Point mutations in a minibinder against a phage protein from Actinomycetes

Target sequence: MTEDQTKRSTPTRWRKMPVEIEAMHYPAEATVHDNAALHRWINDNGGRTEVVRVDGQYAIAIRTLEGDMIATPGDYVIRGVQGEFYPCKPDIFAATYEAVDS

Starting binder sequence: MKSKKRREYIEDLIEFAEVFLNLLDRRARSNGLDGLSPEMKEEFKRKVEEIIEEEDDEEEAFEKMRDLYLEFKKRIR

Predicted complex (target, then binder):
């Protein structure tokens, strides 16, 4: 098999370096306190949030350089290794992260 | 016991009102203003107090506070 005959781009395989992140859960039944704590954590640590309403439901918009990302109740909010904040669906979070003992 | 729990909820609502004021202030600055005007801050605080006084239901009060925030956000764009 020659290189010329297989010249379309194909994926290569990579392994992500292990890192620890911080996250807060946005509970499905978030109280006033839960909402305040989440907003404070993000805004006090270099992030930016707003409250938005999507299809009649309140949500948290997390501002990124590429636009707003929406955290809805049940999501986790992650502080990435470069200090960026973004939402993560609970099933993806459970599949991706494990708790780190103090 | 019941009144102690209600006071804690009201304290949480007041705490969140401060979060909302900070968010509105940052939005105003992002739009080129010198933050949220003292007049708008006072109006927001007064309306929050009215919501807390008028609503016995914690979830209804919080819903009204979030709607108030959304109204103010539109006024400062």
């Amino acid at each position: 098999m020659t290189e010329d005959q297989t010249k379309r781009s194909t994926p290569t395989r990579w392994r992500k370096m292990p890192v620890e992140i911080e996250a807060m859960h946005y509970p499905a039944e978030a109280t006033v306190h839960d909402n305040a704590a989440l907003h404070r954590w993000i805004n006090d640590n270099g992030g930016r949030t707003e409250v938005v309403r999507v299809d009649g439901q309140y949500a948290i918009a997390i501002r990124t350089l590429e636009g707003d990302m929406i955290a809805t109740p049940g999501d986790y909010v992650i502080r990435g290794v470069q200090g960026e904040f973004y939402p993560c669906k609970p099933d993806i979070f459970a599949a991706t992260y494990e708790a780190v003992d103090s | 016991m019941k009144s102690k729990k209600r006071r804690e909820y009201i304290e949480d609502l007041i705490e969140f009102a401060e979060v909302f004021l900070n968010l509105l202030d940052r939005r105003a600055r992002s739009n080129g203003l010198d933050g949220l005007s003292p007049e708008m801050k006072e109006e927001f605080k007064r309306k929050v107090e009215e919501i807390i006084e008028e609503e016995d239901d914690e979830e209804e009060a919080f819903e009204k506070m979030r709607d108030l925030y959304l109204e103010f956000k539109k006024r400062i764009r």

All structures and binding outcomes here are computed predictions, and none has been tested by experiment.

1. The first mutant changes F to I at position 62, in the binder's third helix. It is predicted to bind more weakly than the parent sequence (the best design so far), which is kept. F62 lies against V32 and N35 of the target helix, whereas I62 touches target Y58 instead. Other contacts shift too, including loss of the salt bridge from binder R27 to target E50. The shorter, branched side chain may fill this site less well than a ring.

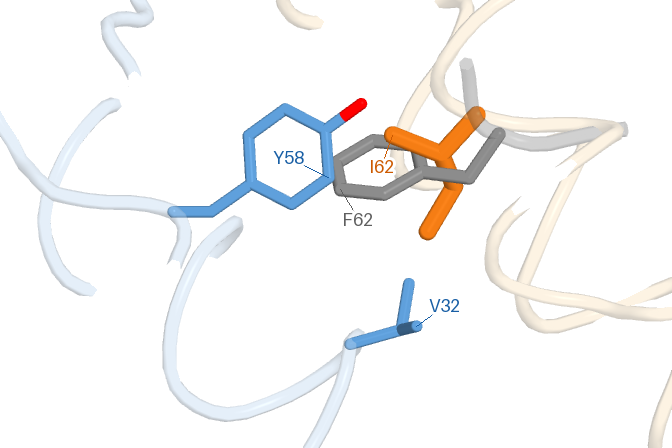
F to I at position 62 near target V32 and Y58, with the old binder laid onto the new pose, the old side chain gray, the new one orange and target residues blue. Here and below, any dashes link polar atoms that lie close in one sampled model; a bond that most other predictions lack is treated as absent in the text.

2. Mutating E to F at position 15, in the first helix, is predicted to be very harmful, and the parent sequence stays. E15 forms a salt bridge with target R40, while the mutant cannot be placed reliably on the target. Phenylalanine has no charge to pair with the arginine, which may account for the result.

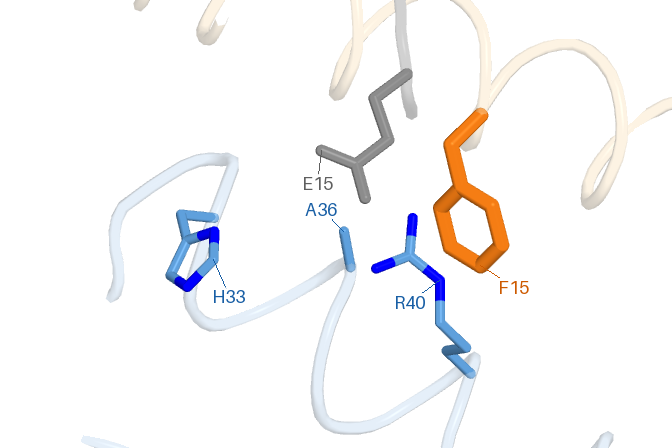
E to F at position 15, with target H33, A36 and R40.

3. With R changed to K at position 66, in the third helix, the mutant is predicted to bind more weakly and is dropped. Both side chains rest against target Y58, but the backbone hydrogen bond between binder E63 and that tyrosine disappears. Lysine keeps the charge and lacks arginine's flat end, so it may cover the target less well.

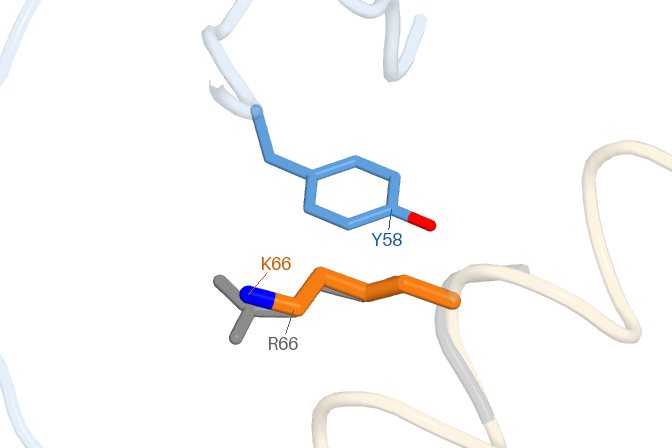
R to K at position 66, with target Y58.

4. R to D at position 26, in the first helix, is predicted to be harmful, so the parent sequence is unchanged. R26 hydrogen bonds to target N43 and the backbone of G47, and leans on target R48 despite their shared positive charge. D26 gives up these contacts for a salt bridge with R48. The charge pair apparently does not make up for what is lost.

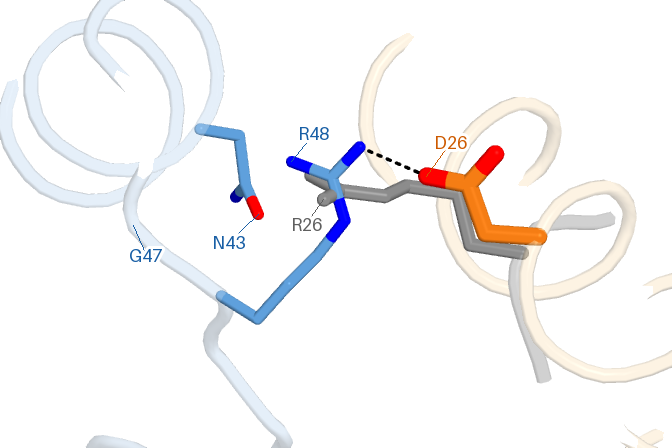
R to D at position 26, with target N43, G47 and R48.

5. The mutant with V changed to A at position 19 is predicted to bind far more weakly and is discarded. V19, in the first helix, nestles among A36, H39 and R40 of the target helix. With alanine, no dependable binding arrangement emerges. Trimming the side chain to a methyl group probably leaves a gap between the helices.

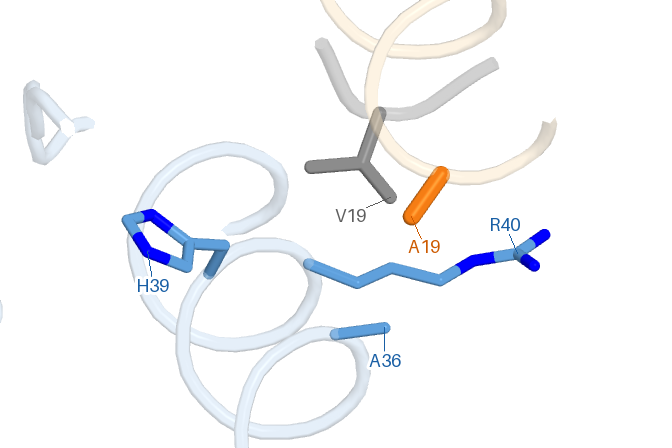
V to A at position 19, with target A36, H39 and R40.

6. Changing E to P at position 15 is predicted to be severely harmful, and the parent sequence stands. The placement of the binder becomes uncertain. Proline, like phenylalanine, cannot form the salt bridge with target R40, which suggests that the acid matters. It also lacks a backbone NH and may distort the first helix.

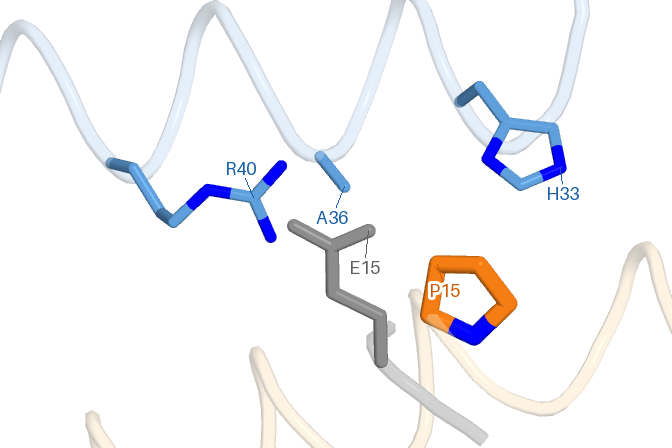
E to P at position 15, with target H33, A36 and R40.

7. E to Y at position 8, early in the first helix, is predicted to be helpful, and this mutant becomes the parent sequence. Neither residue makes lasting contact with the target. Elsewhere, binder E15 gains packing and a hydrogen bond with target H33 and binder F16 reaches target V51, while binder L13, R26 and R27 lose contacts. Much the same shifts accompany the unfavorable first mutant, so the contacts do not explain the gain.

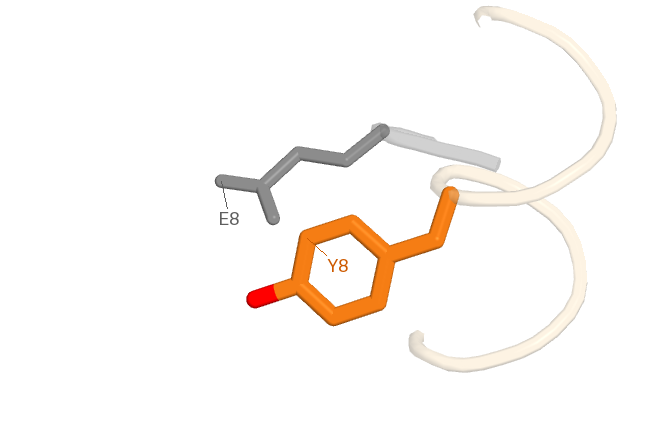
E to Y at position 8, with no target residue near enough to draw.

8. F to I at position 62, now alongside Y8, is predicted to be very harmful and is not kept. Both side chains touch target V32 and Y58. However, binder F16 loses contact with target H39, and binder R66 with target Y58. The ring may help seat its neighbors, and isoleucine is disfavored in both backgrounds.

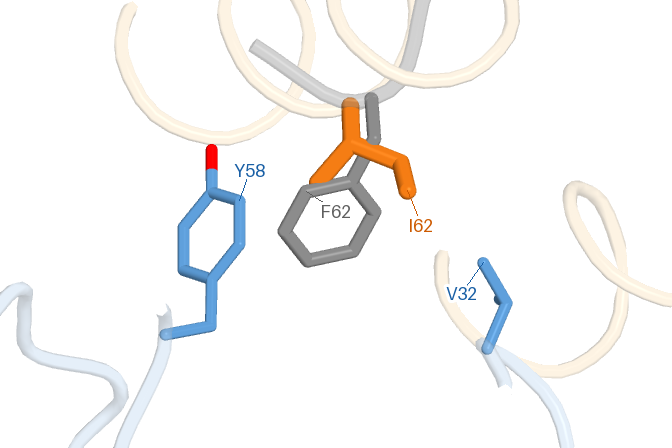
F to I at position 62, with target V32 and Y58.

9. Replacing R with F at position 66 gives a mutant that is predicted to bind more tightly, and it takes over as the parent sequence. R66 here lies against target V51 and Y58 and hydrogen bonds to the V51 backbone. F66 keeps the packing without the hydrogen bond. Together with the lysine result, this suggests that the target's strands here suit a broad, flat, preferably nonpolar side chain.

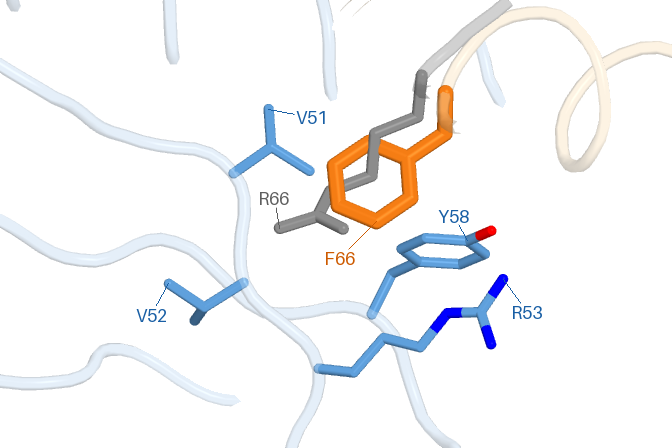
R to F at position 66, with target V51, V52, R53 and Y58.

10. The mutation of E to Q at position 63, in the third helix, is predicted to be harmless but no improvement, so E63 stays. Its salt bridge with target R53 gives way to hydrogen bonds from Q63 to target R53 and Y58. A neutral polar group seems to serve about as well as a charge.

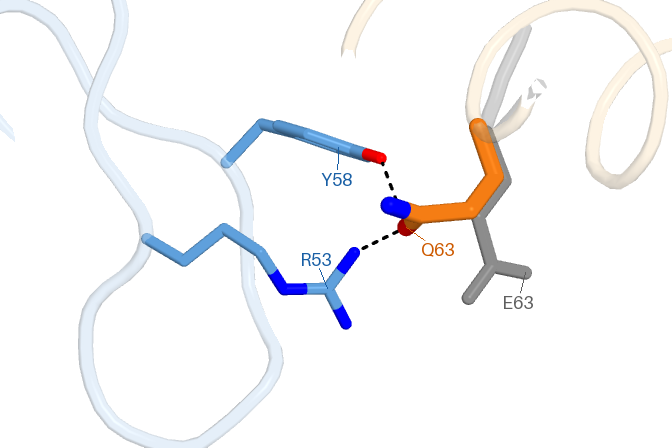
E to Q at position 63, with target R53 and Y58.

11. When F is changed to N at position 16, in the first helix, the mutant is predicted to bind much more weakly and is set aside. F16 spans target V32, N35, A36, H39 and V51. N16 touches V32 and hydrogen bonds to its backbone and to N35, but misses the rest. Binder E15 also loses its packing against target H33 and A36. The new hydrogen bonds seem a poor exchange for a large nonpolar surface.

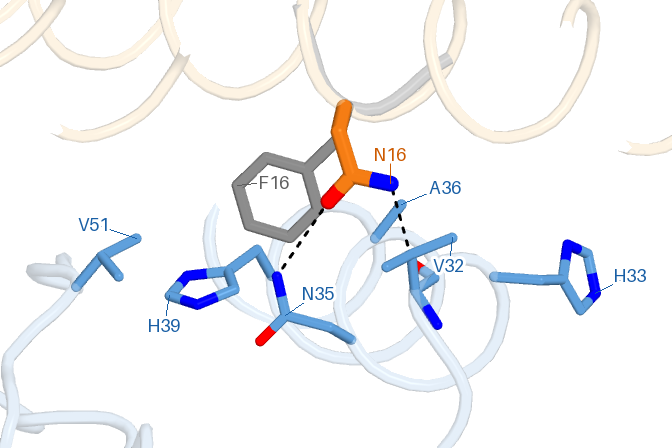
F to N at position 16, with target V32, H33, N35, A36, H39 and V51.

12. E to D at position 58 of the binder, in its third helix, is predicted to make little difference and is not carried forward. E58 touches target V32, while the shorter D58 has no persistent contact. Binder Y9 now meets V32, so the lost contact may be minor or compensated.

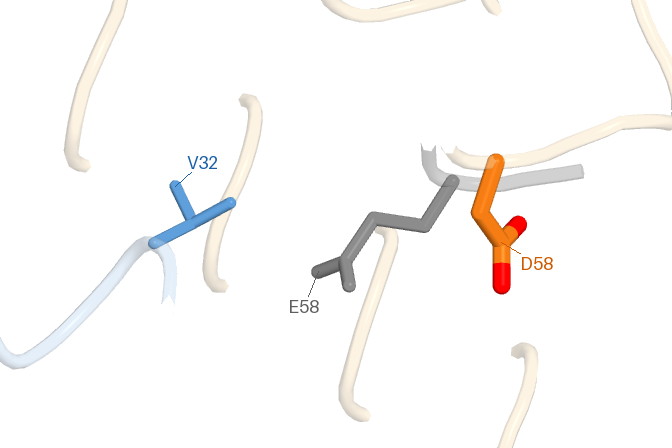
E to D at binder position 58, with target V32.

13. The mutant with R changed to N at position 26 is predicted to bind more tightly and is the new parent sequence. R26 hydrogen bonds to the backbone of target N43 and G47, but sits near the like charge of target R48. N26 hydrogen bonds to N43 and rests against R48 without that repulsion. Target E50 gains contact with binder L23 and a salt bridge with R27 while losing packing with Y69, and binder F66 reaches target V52. Aspartate also removed the repulsion, in an earlier background, yet lost the bond to N43. The advantage may therefore lie in a neutral amide that keeps this bond.

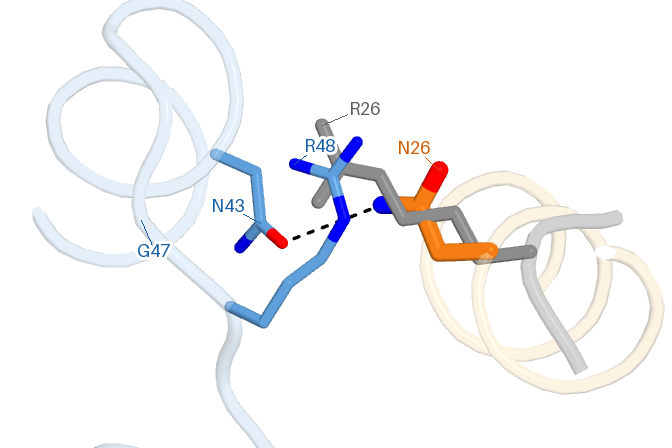
R to N at position 26, with target N43, G47 and R48.

14. Changing F to M at position 16 is predicted to be harmless, with no real gain, and F16 is retained. M16 still covers target V32, N35 and A36, though it no longer reaches H39 or V51. The contrast with asparagine suggests that nonpolar bulk matters more here than an aromatic ring.

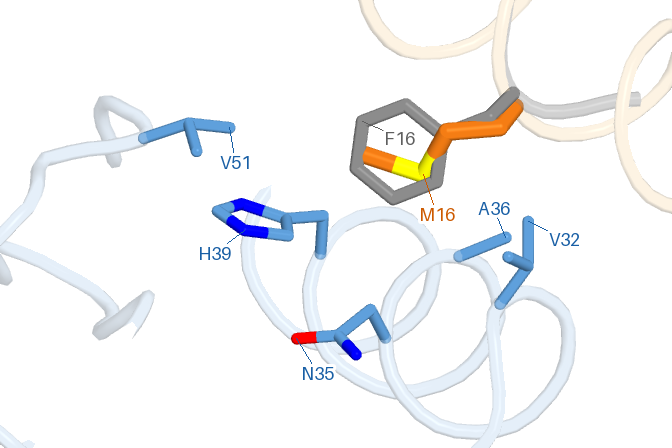
F to M at position 16, with target V32, N35, A36, H39 and V51.

15. For N to R at position 22, in the first helix, predicted binding is about the same, so the parent sequence stays. N22 only grazes target N43. R22 lies against N43, hydrogen bonds to its backbone and forms a salt bridge with target D44. These additions bring no clear benefit, perhaps because water competes for such polar groups.

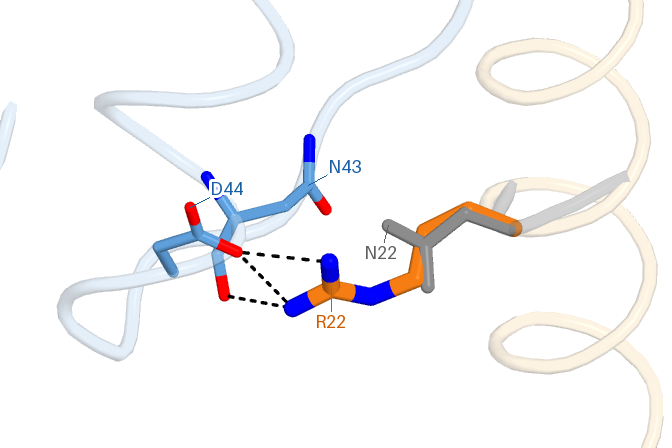
N to R at position 22, with target N43 and D44.

16. F to Y at position 62 is predicted to be harmful and is not adopted. Y62 still touches target V32, but a backbone hydrogen bond replaces the packing against target Y58. Binder F16 also loses contact with target N35, A36 and H39. As with isoleucine in the eighth mutant, the change seems to unsettle F16, here perhaps because the added hydroxyl needs room.

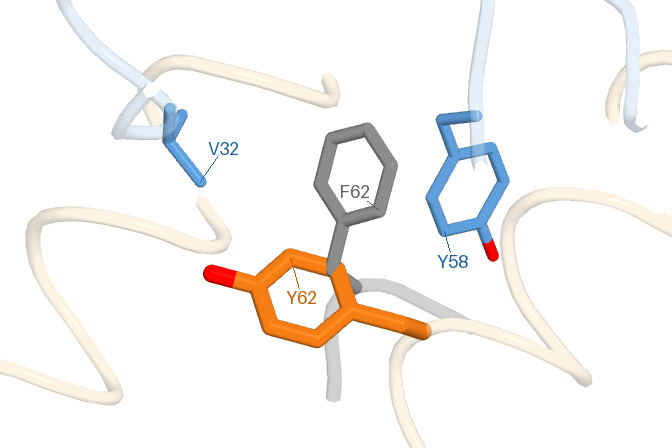
F to Y at position 62, with target V32 and Y58.

The best design overall is the thirteenth mutant, which carries E to Y at position 8, R to N at position 26 and R to F at position 66. It is predicted to bind far more tightly than the starting binder, and its interface is modelled with confidence.

Final binder sequence: MKSKKRRYYIEDLIEFAEVFLNLLDNRARSNGLDGLSPEMKEEFKRKVEEIIEEEDDEEEAFEKMFDLYLEFKKRIR

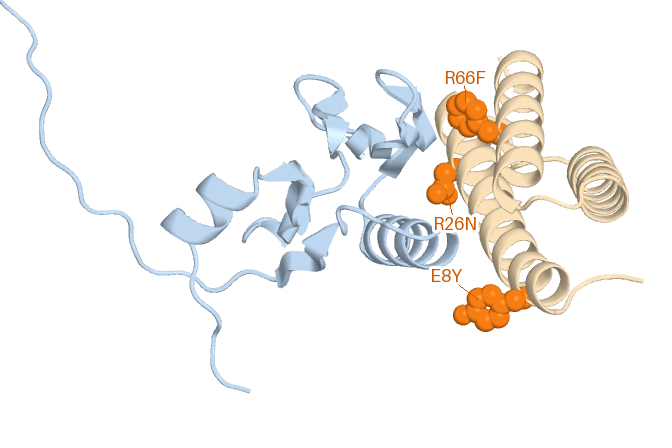
The whole final complex, with the target pale blue, the binder pale orange and side chains that differ from the start as orange spheres.

For this target, the predictions favor nonpolar side chains covering the helix face from V32 to R40 and the strand residues V51 and Y58. On the binder, that means a large hydrophobic residue at position 16 (F or M), valine rather than alanine at 19, and phenylalanine at 62 and 66. Around this core they favor glutamate at 15, paired with target R40, and asparagine at 26, beside target N43 and R48. Tyrosine at 8 is also favored, for reasons the contacts leave open.

Binder positions 22, 58 and 63 tolerate the polar substitutions tried. Binder D12, F20, L23, R27, Y69 and K73 also meet the target, with R27 and K73 forming salt bridges to its E50, but their importance is untested. The predictions argue against a small polar residue at 16, F or P at 15, I or Y at 62, K at 66 and D at 26, and against giving up close packing merely to gain a hydrogen bond or salt bridge.